Q: What surface of the target does this binder cover?

A: The target is a bacterial GIY-YIG homing endonuclease. The 93-residue minibinder pairs with one of its exposed strands and reaches the neighbouring helices. All structures and binding effects here are computed, not measured in a laboratory.

Q: This is the target: MHYVYVLKSQKSLKLYIGKASDLKTRIVEHNKGLNRSTKYGVPWRLIYYEAYLSKSDASQREASLKQGSSSIGHLKKRIKNSFNK

This is the starting binder: MEPLKTMIKDLKNGNVAKIDFYYNPDSKTYYAIALVIPKGGSEEDAPDQVQVFVEEGEEPLIVLDGDGDADPEDVEEAIKIAKKEARELMRRQ

Here is the predicted structure of the unmutated complex.
Amino acid sequence: MHYVYVLKSQKSLKLYIGKASDLKTRIVEHNKGLNRSTKYGVPWRLIYYEAYLSKSDASQREASLKQGSSSIGHLKKRIKNSFNK
Amino acid sequence: MEPLKTMIKDLKNGNVAKIDFYYNPDSKTYYAIALVIPKGGSEEDAPDQVQVFVEEGEEPLIVLDGDGDADPEDVEEAIKIAKKEARELMRRQ
């Protein structure tokens, strides 16, 4: 399985979008400060993820969330309770 | 899709921020895509991407991605520029 995930920083309230095959390990790595983009926002909370059998489908979805389209805005509205926790 | 505006700004350390601004009429949202380009490089050399979304009555939403090779001070400077200009574009509508 391939995961597209969204983390929310509990320190800065910024979001991070990523892709991983091992979501639990990747979240631990972020919270250990092992990713330079996310180390200053530790701790990070997983607020959303999607799972795809195909790596290509996961990559297309990740790209859609990153292209500044309404995709992240639509997601925020759909999971507003998770965004606000 | 073509941006409404592109800004190219020298950062304090000599790297360059390229910031493209867009408007989504369906969501009524102004947003920016910012790249930090290393000195002497091009867009393809930007290690990370930052998105900034501005919507009336909402706090700006900042979205990070990449492996974190960009200098954090550059990223924060690009975010500040993007937020300021996106708010200006929204205010002028």
């Amino acid at each position: 399985m391939h995961y597209v995930y969204v983390l929310k920083s509990q320190k800065s309230l910024k979001l991070y979008i990523g892709k991983a095959s091992d979501l639990k390990t990747r979240i631990v790595e972020h919270n250990k400060g092992l990713n330079r983009s996310t180390k200053y926002g530790v701790p990070w909370r997983l607020i959303y993820y999607e799972a795809y059998l195909s790596k290509s489908d996961a990559s297309q979805r990740e790209a859609s969330l990153k292209q500044g389209s309404s995709s992240i805005g639509h997601l925020k509205k759909r999971i507003k309770n998770s965004f606000n926790k | 899709m073509e941006p409404l505006k592109t800004m190219i700004k020298d950062l304090k350390n000599g790297n360059v921020a390229k910031i493209d601004f867009y408007y989504n009429p369906d969501s009524k949202t102004y947003y920016a895509i910012a790249l930090v380009i290393p000195k002497g490089g091009s867009e393809e050399d930007a290690p990370d991407q930052v998105q900034v979304f501005v919507e009336e009555g909402e706090e700006p939403l900042i979205v990070l991605d990449g492996d974190g090779d960009a200098d954090p001070e550059d990223v924060e400077e690009a975010i500040k520029i993007a937020k300021k200009e996106a708010r200006e574009l929204m205010r002028r509508q």

Each trial mutates the working design, which changes only when a variant beats it. Do N24->F and I62->F together improve or worsen binding?

A: They are predicted to worsen it. Binder N24 grazes target S69 and S70, while I62, on the pairing strand, rests against target K14 and bonds backbone to backbone with L15. The variant has no reliable pose, and neither mutation can be blamed individually.

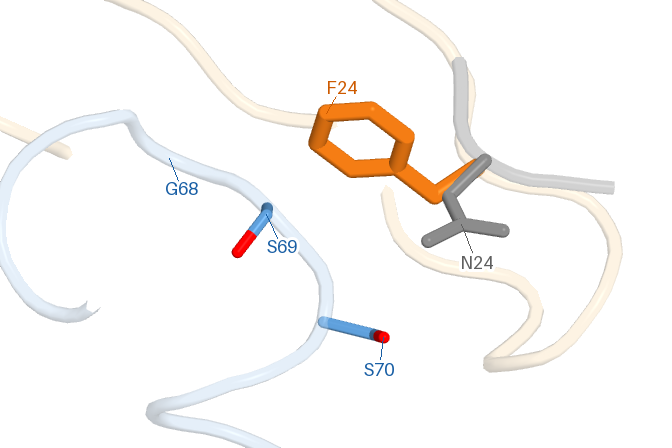
N24->F overlaid on the earlier pose, with the old side chain gray, the new one orange, and target G68, S69 and S70 blue. These views use one predicted model apiece and draw its polar contacts as dashes; a bond that most other predictions lack is treated as absent in the text.

Q: Before I put D48->E on the order sheet, does it hurt binding?

A: No, it is predicted to be essentially neutral, so D48 stays. Either acid at this strand position only brushes target S37, so the extra length seems to add nothing.

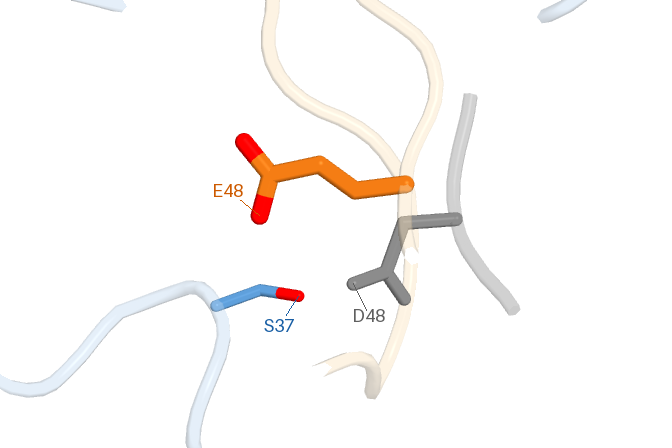
D48->E beside target S37.

Q: Where does E76->L stand relative to the working design?

A: Behind it in predicted binding. E76, on a binder helix, forms a salt bridge with target K14. Leucine cannot supply that charge, which may explain why the variant has no dependable placement.

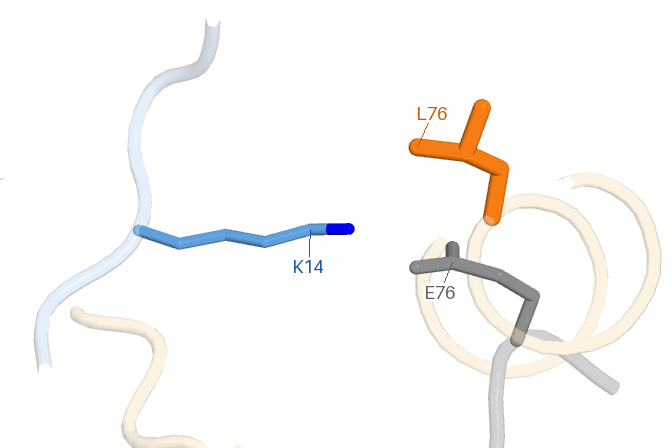
E76->L beside target K14.

Q: Does L64->K improve or worsen binding?

A: It worsens predicted binding. Binder L64 pairs with the backbone of target L15 and I17 and lies against K14. Lysine could repel that target lysine, though the new pose is too uncertain to show it.

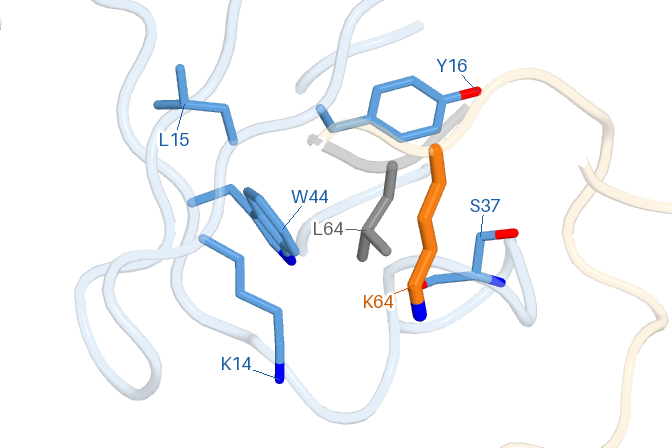
L64->K overlaid on the earlier pose, with target K14, L15, Y16, S37 and W44.

Q: Would Y31->R with E76->W hurt binding?

A: Yes, binding is expected to suffer. Binder Y31 reaches from a strand to target G68, and E76 pairs with target K14. No clear pose emerges. Losing the acid again is a plausible cause, but the arginine may contribute.

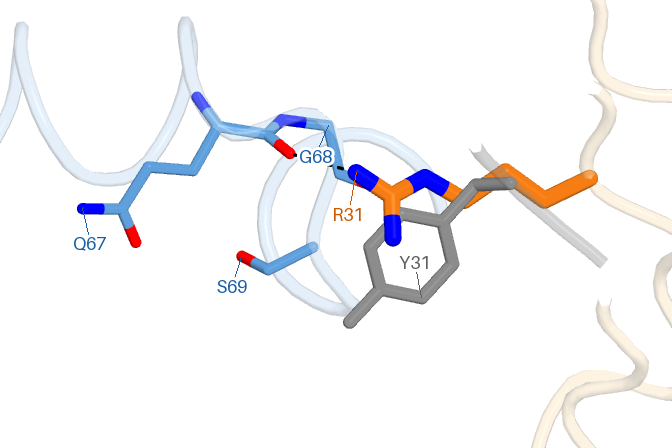
Y31->R near target Q67, G68 and S69.

Q: How does E55->L compare with the working design?

A: It falls behind in the prediction. Binder E55 sits in a loop and hardly reaches target K77, and the variant's placement is unresolved. Such a faint contact does not explain the loss, though longer-range charge attraction might.

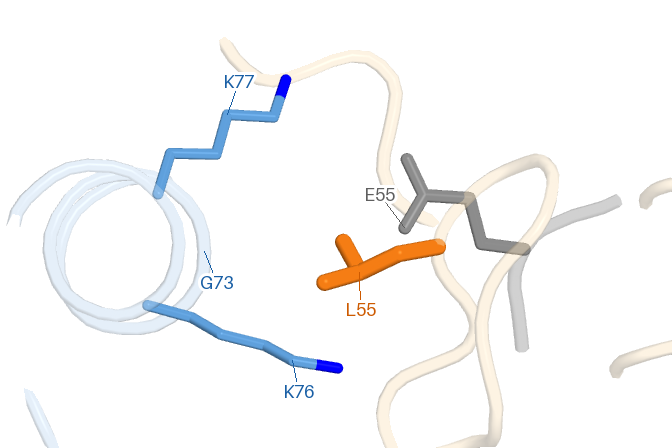
E55->L near target G73, K76 and K77.

Q: Is binding better or worse with Q51->N and L61->F?

A: Worse, as modelled. Binder Q51 hydrogen-bonds to the backbone of target L65, K66 and G68, while L61, on the pairing strand, meets target L15 and F83. Asparagine may be too short for those bonds, but this trial gives no trustworthy pose and cannot separate the mutations.

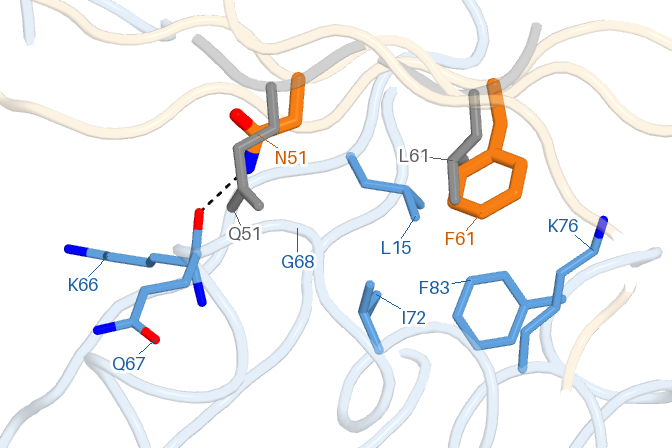
Q51->N and L61->F with target L15, K66, G68 and F83.

Q: Before I order Y31->F, does it hurt binding?

A: Yes, predicted binding suffers. Binder Y31 lies against target G68, and phenylalanine keeps the ring yet yields no convincing pose. The hydroxyl seems to matter, although the contacts do not show why.

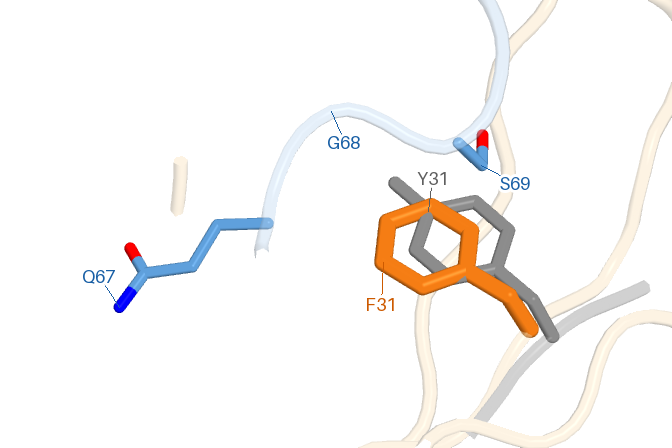
Y31->F near target Q67, G68 and S69.

Q: Where does L64->P stand?

A: Behind the working design, by prediction. Binder L64 hydrogen-bonds through its backbone to target L15 and I17. Proline lacks an amide hydrogen and distorts strands, so it probably disrupts that pairing, though the new pose is uncertain.

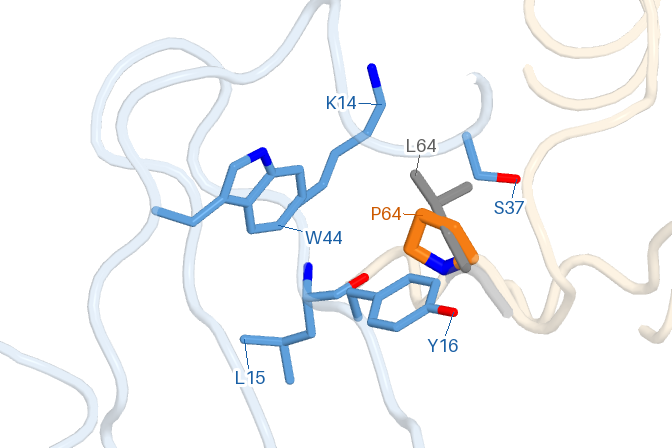
L64->P overlaid on the earlier pose, with target K14, L15, Y16, S37 and W44.

Q: Do N24->G and F53->D improve or worsen binding?

A: They worsen computed binding. Binder N24 only skims target S69 and S70, whereas F53 covers target G68 and I72. The variant cannot be placed reliably. Aspartate would suit that nonpolar contact poorly, and glycine could loosen its own strand.

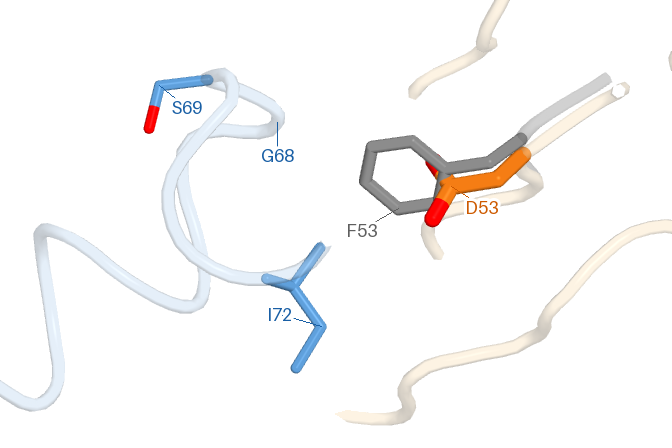
F53->D overlaid on the earlier pose, with target G68, S69 and I72.

Q: Does L61->F hurt on its own?

A: No, it looks neutral in the prediction, and L61 stays. The ring keeps target L15 and trades F83 for L13 and K76. Binder E59 and I62 gain contact with target L13, while binder Q51 stops leaning on target K66. This suggests the earlier paired loss comes from Q51->N or the combination.

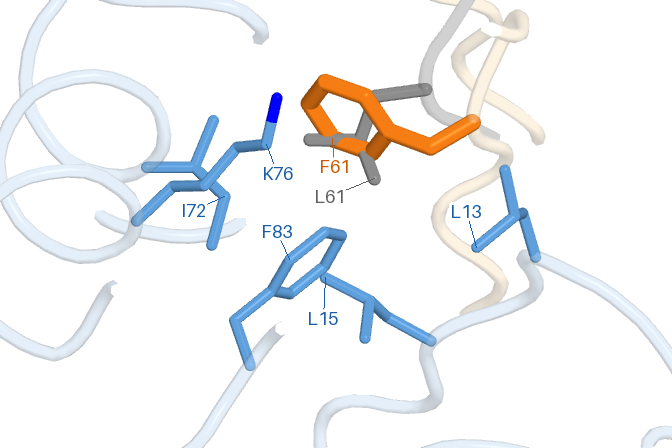
L61->F among target L13, L15, I72, K76 and F83.

Q: Where does A34->T stand against the working design?

A: Ahead in predicted binding, so it is carried forward. Neither residue at this strand position steadily touches the target. Elsewhere, the backbones of binder D65 and G66 gain hydrogen bonds to target S37 and N35, respectively. Threonine favors strands and may steady the sheet, an indirect effect the contacts cannot confirm.

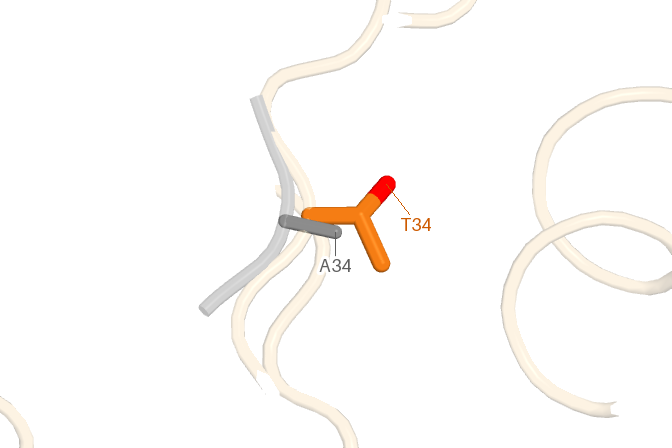
A34->T, with no target residue close enough to draw.

Q: Does Q49->E improve or worsen binding?

A: It greatly worsens predicted binding. From its strand, binder Q49 hydrogen-bonds to the backbone of target K66. Glutamate cannot donate a hydrogen bond as glutamine does, which may be why no credible pose remains.

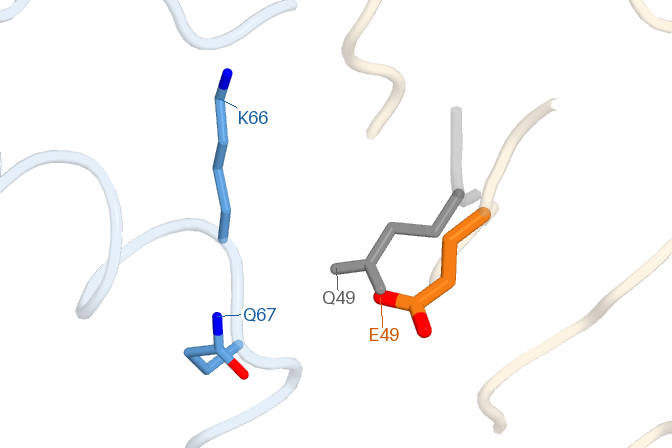
Q49->E beside target K66 and Q67.

Q: Before D65->S and D69->Y go on the order sheet, do they hurt?

A: No, they are predicted to help greatly, and both join the working design. At the end of the pairing strand, binder D65 touches target K66 and bonds through its backbone to S37; serine instead nestles against target I17 and K66. In the following loop, binder D69 has a salt bridge to target R36, which tyrosine replaces with a backbone hydrogen bond.

Binder D48, L61 and L64 gain contacts with target S37, L13 and W44, respectively, while binder G66 and G68 lose bonds to target N35 and S37. A small neutral residue may fit better beside nonpolar target I17, but neither mutation is tested alone.

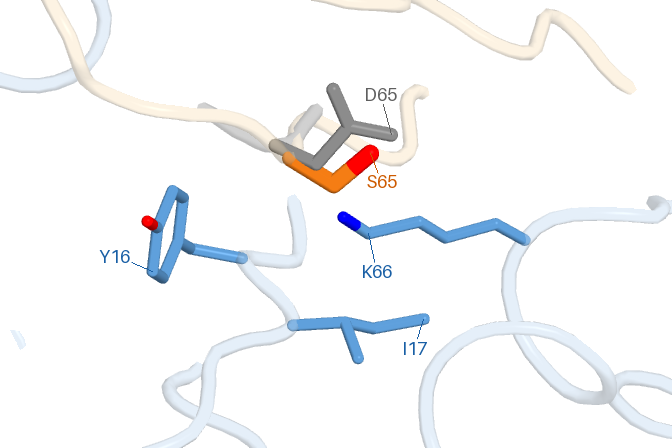
D65->S near target Y16, I17 and K66.

Q: Where does Y31->L with Q51->S stand?

A: Far behind the working design, as modelled. Binder position 31 shifts from target G68 to Q67. Serine bonds to the backbone of target K66 instead of L65 and G68, and binder L61 loses target L13. The smaller side chains may cover this patch less well, though their separate effects are unknown.

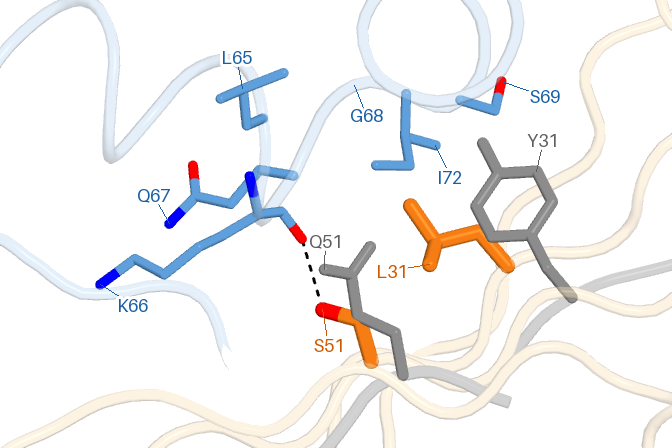
Y31->L and Q51->S with target L65, K66, Q67 and G68.

Q: Do D48->I and Y69->F improve or worsen binding?

A: They worsen it sharply in the prediction. Isoleucine loses binder D48's hydrogen bond to target S37, and phenylalanine rests on target R36 without the earlier backbone bond. Binder L61 and L64 also lose target L13 and W44. New bonds from binder G66 and D67 to target S37 and Y16 apparently fail to compensate. Either mutation could be responsible.

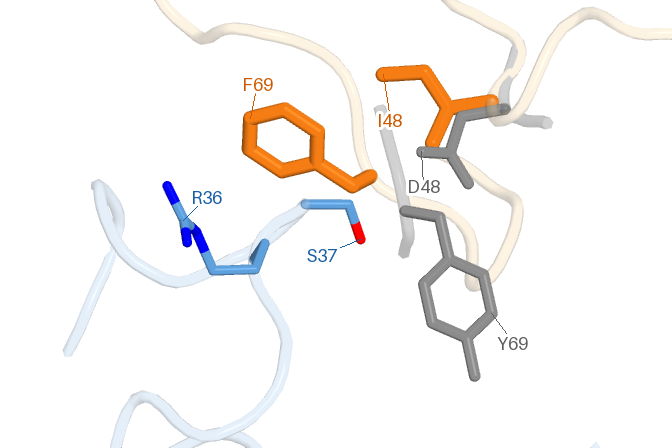
D48->I and Y69->F near target R36 and S37.

Q: Would Q51->M hurt binding?

A: No, it is expected to help, and it is kept. Methionine gives up glutamine's bonds to the backbone of target L65 and G68 and lies across K66 and G68. Binder G68 gains a backbone bond with target S37 as binder D48 loses its bond there, and binder E73 engages target Y40. Since shorter asparagine and serine both appear in losing pairs, reach and packing may matter more here than polarity.

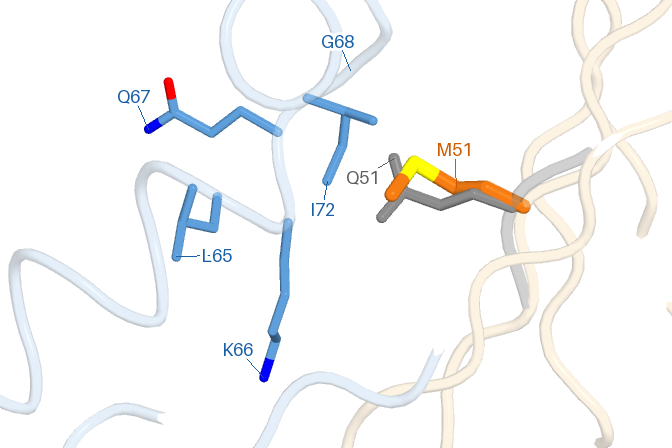
Q51->M among target L65, K66, Q67, G68 and I72.

Q: Where does E73->I stand relative to the working design?

A: Behind it in predicted binding. From the binder helix, E73 both hydrogen-bonds to target Y40 and presses against it. Isoleucine scarcely reaches that ring and has no polar group, which likely explains the loss.

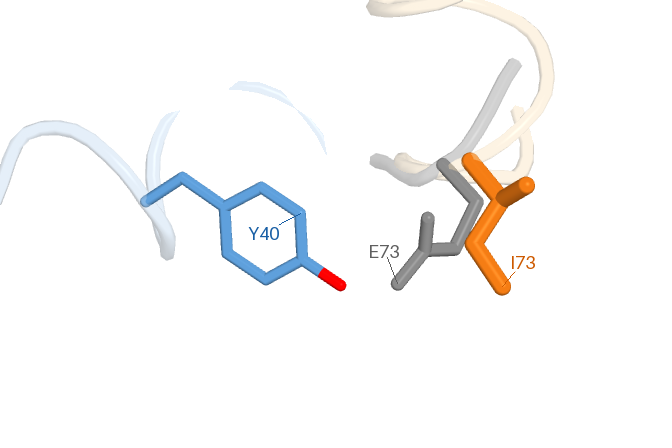
E73->I beside target Y40.

Q: Which design is best overall?

A: The one carrying A34->T, Q51->M, D65->S and D69->Y. It is predicted to bind far better than the start, with a confidently modelled interface.

Its sequence is: MEPLKTMIKDLKNGNVAKIDFYYNPDSKTYYAITLVIPKGGSEEDAPDQVMVFVEEGEEPLIVLSGDGYADPEDVEEAIKIAKKEARELMRRQ

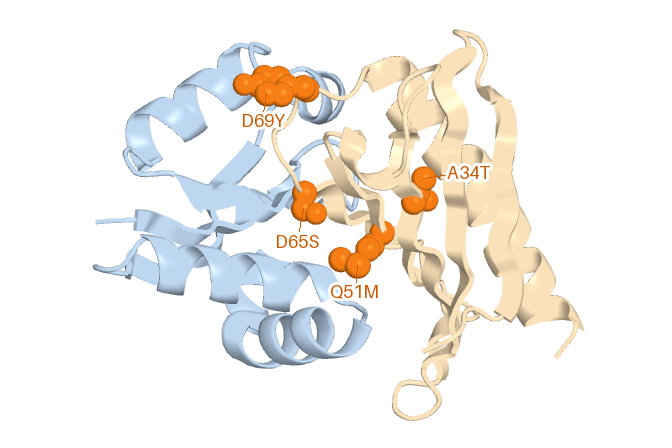
The final complex, with the target pale blue, the binder pale orange and the side chains that differ from the start as orange spheres.

Q: What does this target want from a binder?

A: The predictions favor a binder strand, positions 61 to 65, whose backbone pairs with target L13, L15 and I17. Its side chains are mostly nonpolar: leucine or phenylalanine at 61, isoleucine at 62, valine at 63 and leucine at 64, where lysine and proline fare poorly. Serine at 65 together with tyrosine at 69 is preferred to the aspartates.

Over target K66 to I72, they favor a binder with tyrosine at 31, a hydrogen-bonding glutamine at 49, long flexible methionine at 51 and phenylalanine at 53. Binder glutamates at 73 and 76 suit target Y40 and K14, and threonine at 34 seems to help indirectly.

They argue against an acid at binder position 49, removing the hydroxyl at 31, and replacing the glutamates at 55, 73 or 76 with nonpolar residues. Shortening 51, putting an acid at 53 and removing the hydroxyl at 69 also look unfavorable, though that evidence comes only from paired mutations.